Fitting an antibody to an acidic patch on a Cellulophaga acetyltransferase

A surface rich in carboxylates poses an awkward problem: an antibody that covers it strips water from charged groups and must offer something in return. The site studied here, on a GCN5-related N-acetyltransferase from Cellulophaga, mixed acidic side chains with amides and nonpolar groups. All structures and rankings below came from computational prediction, and none from an experiment.

Target sequence: MALEFLKHTGNPDDFFKILPVDWQEALQLVWEKGSATSEIFVLKEENKVIAGGILFKDITADMQFFKEEAQLLLASKSYYIGYLWVLEARRGEDLGSLWLKSLKQYYPDNYFWLTIEEEGLIRFYEKNNFKLSFEKECNSEKEWLLKSI

Starting antibody Fv: VH: DVQLQESGPSLVKPSQTLSLTCSVTGDSVTSRLWSWIRKFPGNRLEYMGYVPSWRSPRYNPSLKSRISITRDTSKNQYYLDLNSVTTEDTATYYCANGLGKYWGQGTLVTVSA VL: DIVLTQSPATLSVTPGNSVSLSCRASQSVENFLHWYQQKSHESPRLLIKYARRRESGIPSRFRGRGRGTRFRLSINSVETEDFGMYFCQQGATWPVTFGGGTKLEIK

Residues are numbered sequentially along each chain, not by an antibody scheme. In the starting model, the heavy chain lay against target Asp13 and the helical residues Gln24, Glu25 and Gln28. The light chain covered target Pro20 to Trp23 and reached Glu117 and Glu118 with arginines. Each variant was compared with the baseline, the best design up to that point.

The light-chain pair p.Ala92Lys/p.Trp94Phe, in CDR-L3, came out ahead in the prediction. Ala92 had only grazed target Pro20, whereas Lys92 formed a salt bridge with target Glu88 and a main-chain hydrogen bond with target Val21. Phe94 rested on Val21, as the tryptophan had. The new polar contacts offered a plausible explanation, but neither swap was tested alone. Both entered the baseline.

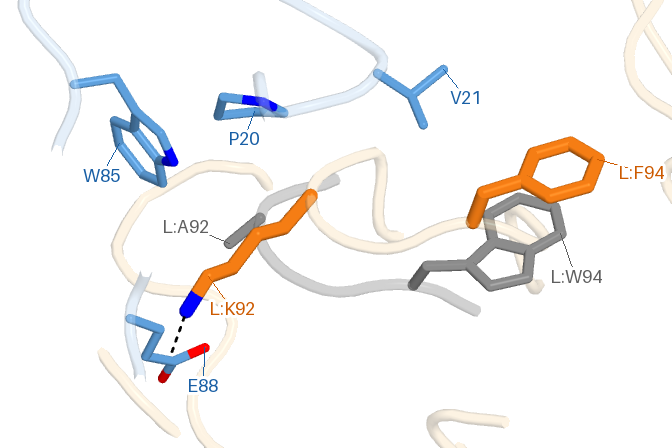
Light-chain p.Ala92Lys/p.Trp94Phe with target Pro20, Val21, Trp85 and Glu88, showing old side chains in gray, new ones in orange and target residues in blue. In every panel, a dashed line is a polar contact in that particular model; the description keeps to bonds found in a majority of the models.

Heavy-chain p.Thr30Ser, in CDR-H1, ranked level with the baseline. Either residue hydrogen-bonded to target Gln28 through its backbone, so the threonine methyl appeared to matter little. Like every tie, this variant was set aside.

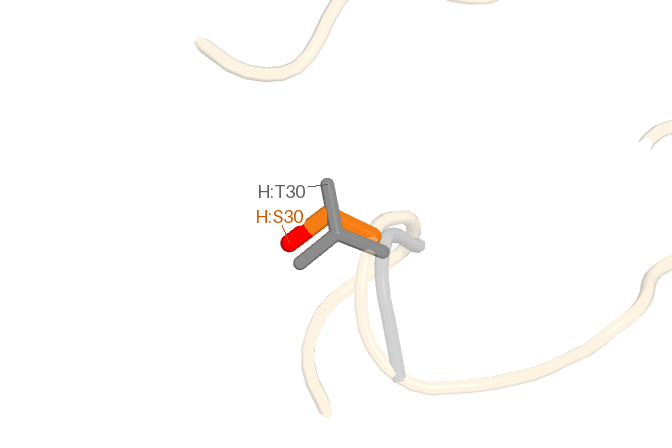
Heavy-chain p.Thr30Ser, with no target residue near enough to draw.

With heavy-chain p.Gly98Arg, in CDR-H3, the ranking held steady. Glycine had scarcely reached target Glu25, while arginine lay against Val21 and Glu25 and paired with Asp22. Heavy-chain Leu33 gained contact with target Gln28, but heavy-chain Leu99 lost its packing on Asp22 and Glu25. Gains and losses may have cancelled.

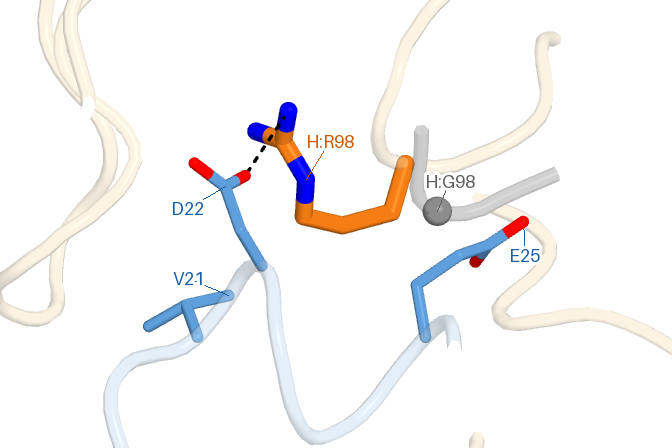
Heavy-chain p.Gly98Arg beside target Val21, Asp22 and Glu25.

Light-chain p.Ser28Ala, in CDR-L1, also tied. The serine had only brushed target Glu88 and the alanine made no lasting contact, suggesting that the hydroxyl contributed little.

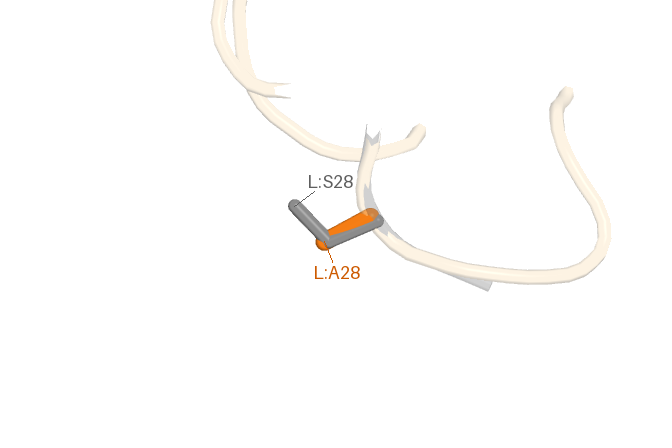
Light-chain p.Ser28Ala, with no target residue within drawing range.

Heavy-chain p.Ser53Gln, in CDR-H2, ranked neither higher nor lower. Glutamine preserved serine's backbone and side-chain hydrogen bonding to target Gln28 but dropped the bond to Glu32, which therefore seemed dispensable.

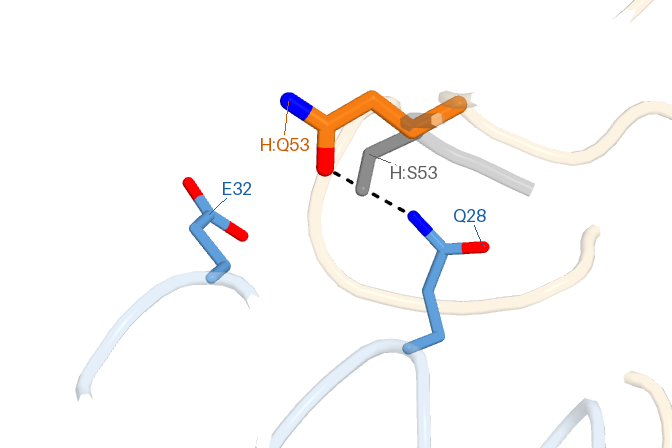
Heavy-chain p.Ser53Gln near target Gln28 and Glu32.

The variant p.Ser31Gln/p.Val96Gly, the first swap heavy-chain and the second light-chain, came out far behind. In CDR-H1, residue 31 skimmed target Gln28 and Leu29 both before and after. In CDR-L3, Val96 had packed against target Val21, and glycine left no stable contact. Losing that nonpolar support, and perhaps loosening the loop, was the likelier cause, although the swaps were not separated.

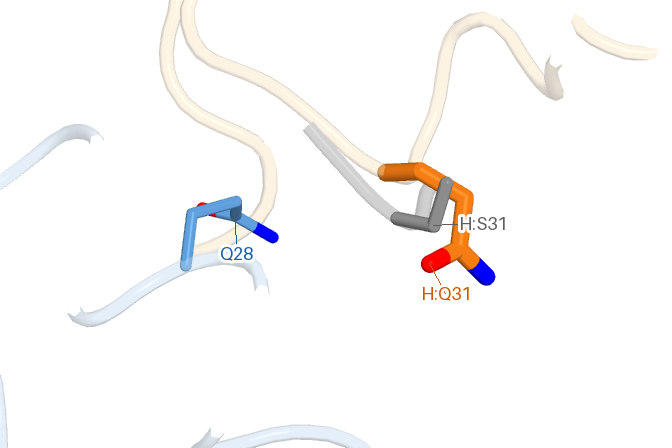
Heavy-chain p.Ser31Gln next to target Gln28.

Combining heavy-chain and light-chain swaps, respectively, in p.Ser53Asn/p.Arg54Gln left the ranking about where it was. Asn53 kept the hydrogen bonding to target Gln28 and packed against it, again without the Glu32 bond. In CDR-L2, Arg54 had lacked a steady partner, and glutamine only just reached target Glu141. The Gln28 bonds had now survived with three different small or amide-bearing polar residues.

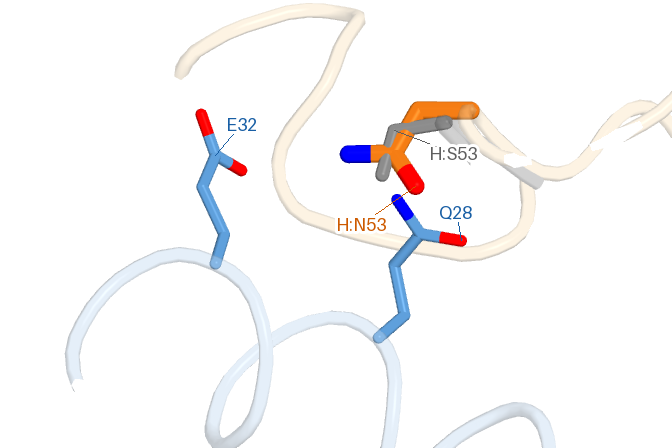
Heavy-chain p.Ser53Asn with target Gln28 and Glu32.

Heavy-chain p.Gly98Ala finished even with the baseline. The added methyl settled against target Glu25, and heavy-chain Leu33 again picked up Gln28. As with arginine, the position had room for a side chain, but filling it brought no predicted benefit.

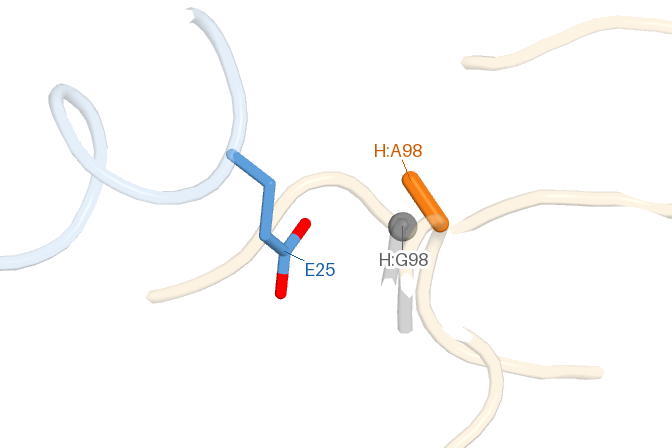
Heavy-chain p.Gly98Ala beside target Glu25.

Light-chain p.His34Trp, in CDR-L1, ranked lower. Histidine had both packed on target Asp22 and hydrogen-bonded to it, while tryptophan only packed. Light-chain Phe32 also lost Asp22, light-chain Gly91 lost its main-chain bond to target Val21, and heavy-chain Leu99 lost Glu25. New contacts, including a salt bridge from heavy-chain Arg32 to Glu25 and heavy-chain Leu33 packing on Val21, did not compensate. The larger ring probably disturbed a close fit while depriving the carboxylate of a partner.

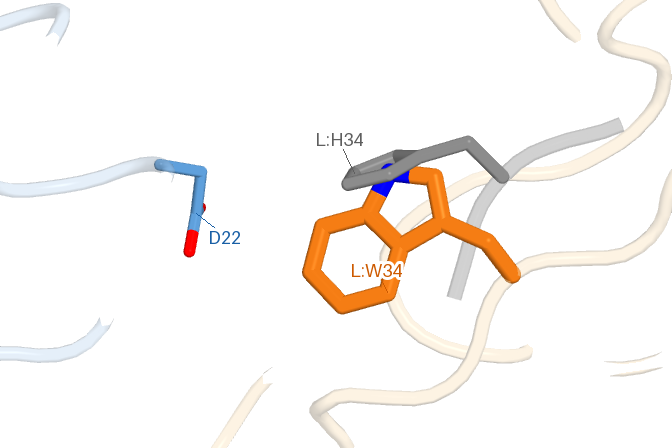
Light-chain p.His34Trp at target Asp22.

Light-chain p.Gly91Tyr, in CDR-L3, fell far behind in the prediction. Glycine had made main-chain hydrogen bonds with target Val21 and Asp22. Tyrosine packed on both and hydrogen-bonded to Glu25, but kept the main-chain bond only with Asp22. That aspartate gained a hydrogen bond from light-chain Tyr50, yet lost the one from light-chain His34 and its packing with heavy-chain Leu99. The absence of a side chain had apparently let the loop and its neighbors sit close to the target.

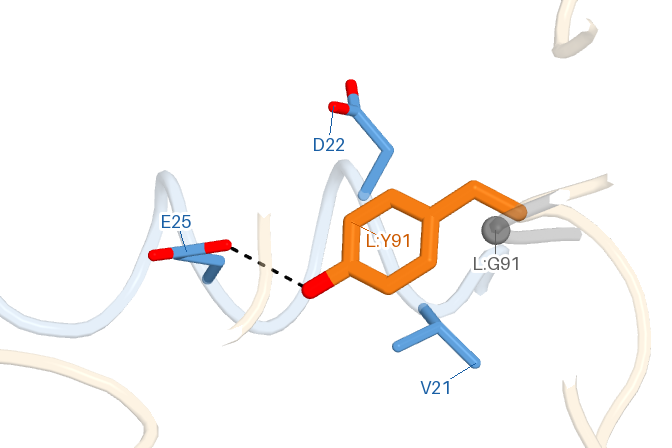
Light-chain p.Gly91Tyr among target Val21, Asp22 and Glu25.

The ranking barely moved for heavy-chain p.Arg58Lys, in CDR-H2. Arginine's faint contact with target Lys17 and Gln24 disappeared, and a backbone hydrogen bond appeared between light-chain Arg54 and target Glu141. Position 58 seemed peripheral.

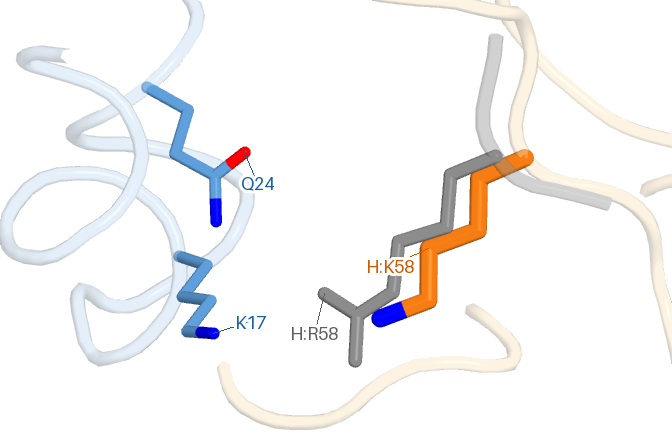
Heavy-chain p.Arg58Lys near target Lys17 and Gln24.

Heavy-chain p.Trp54Phe, in the same loop, ranked about the same. Tryptophan had hydrogen-bonded to target Asp13 and packed on Asp13, Phe16, Gln24 and Gln28. Phenylalanine, which has no ring donor, kept Phe16 and Gln28 and added target Trp31. Aromatic packing thus appeared sufficient here.

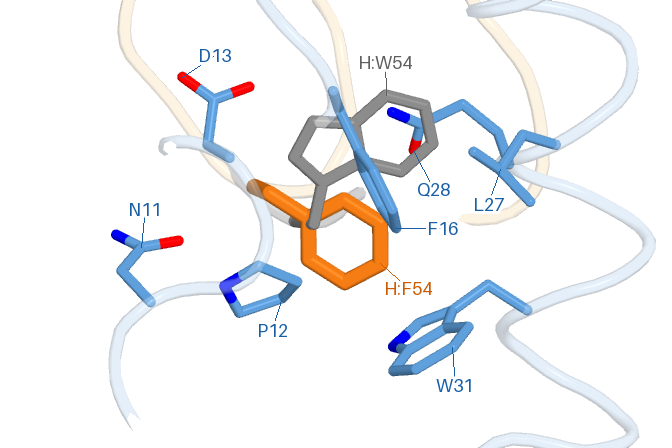
Heavy-chain p.Trp54Phe with target residues including Asp13, Phe16, Gln28 and Trp31.

Heavy-chain p.Leu33Ser, in CDR-H1, ranked higher. Leucine had pressed against target Gln24 and Glu25, bonding to Glu25 through its backbone. Serine gave up that packing and hydrogen-bonded to Glu25 with its side chain, while heavy-chain Asn97 lost its own bond to that glutamate. A small hydroxyl probably suited the carboxylate better than a bulky hydrocarbon did. Ser33 was carried forward.

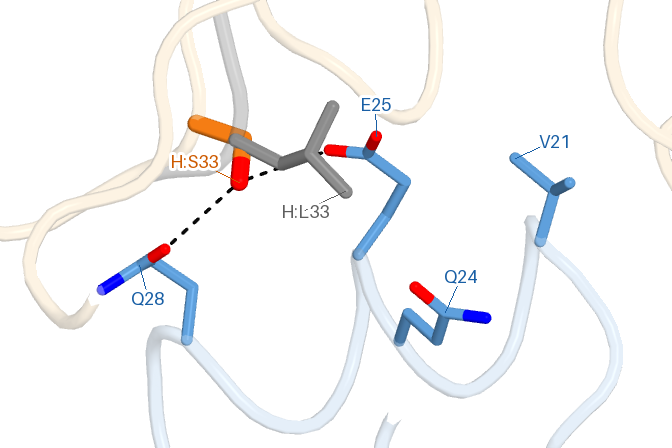
Heavy-chain p.Leu33Ser with target Val21, Gln24, Glu25 and Gln28.

On that new baseline, heavy-chain p.Pro52Ile, in CDR-H2, came out ahead. Proline had hardly met target Gln28, whereas isoleucine packed against it, and the backbone bond from heavy-chain Thr30 to Gln28 reappeared. The branched side chain may have filled space beside the glutamine, though removing proline could also have relaxed the loop. Ile52 was kept.

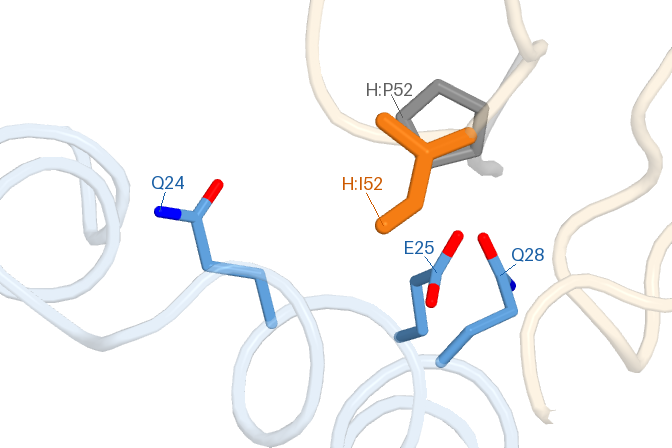
Heavy-chain p.Pro52Ile with target Gln24, Glu25 and Gln28.

Light-chain p.Thr93Trp, in CDR-L3, made no real difference to the ranking. Threonine had touched target Val21 lightly, and tryptophan merely grazed Val21 and Glu88. The added bulk found no surface to settle on.

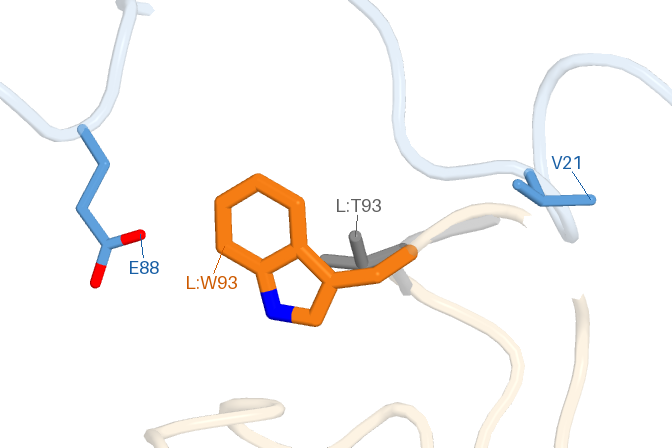
Light-chain p.Thr93Trp near target Val21 and Glu88.

The best design combined heavy-chain p.Leu33Ser/p.Pro52Ile with light-chain p.Ala92Lys/p.Trp94Phe. It ranked far higher than the start, and its interface was predicted with confidence.

Final antibody Fv: VH: DVQLQESGPSLVKPSQTLSLTCSVTGDSVTSRSWSWIRKFPGNRLEYMGYVISWRSPRYNPSLKSRISITRDTSKNQYYLDLNSVTTEDTATYYCANGLGKYWGQGTLVTVSA VL: DIVLTQSPATLSVTPGNSVSLSCRASQSVENFLHWYQQKSHESPRLLIKYARRRESGIPSRFRGRGRGTRFRLSINSVETEDFGMYFCQQGKTFPVTFGGGTKLEIK

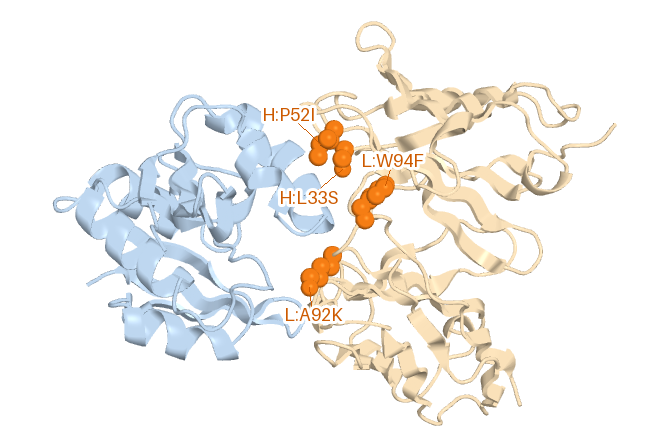
The final complex, with the target pale blue, the antibody pale orange and side chains that differ from the start as orange spheres.

Overall, the predictions favored a close fit around target Val21 and Asp22. That meant glycine at light-chain 91, a compact hydrogen-bonding histidine at light-chain 34, and nonpolar packing from light-chain Phe32, light-chain Phe94 and heavy-chain Leu99, probably supported by light-chain Val96. Along the target helix, they favored a small polar residue at heavy-chain 33 beside Glu25, a branched hydrophobic one at heavy-chain 52 against Gln28, a polar one at heavy-chain 53, and an aromatic ring at heavy-chain 54 over Phe16.

Around that center, the best model paired light-chain Lys92, Arg53 and Arg67 with target Glu88, Glu117 and Glu118, and heavy-chain Arg55 with target Asp13, though none of these pairings was tested alone. Extra charge at heavy-chain 98 or bulk at light-chain 93 earned nothing. The predictions argued most clearly against large aromatics at light-chain 34 and 91, where the variants lost both the His34 bond to Asp22 and the main-chain bond from residue 91 to Val21, and more tentatively against removing the side chain at light-chain 96.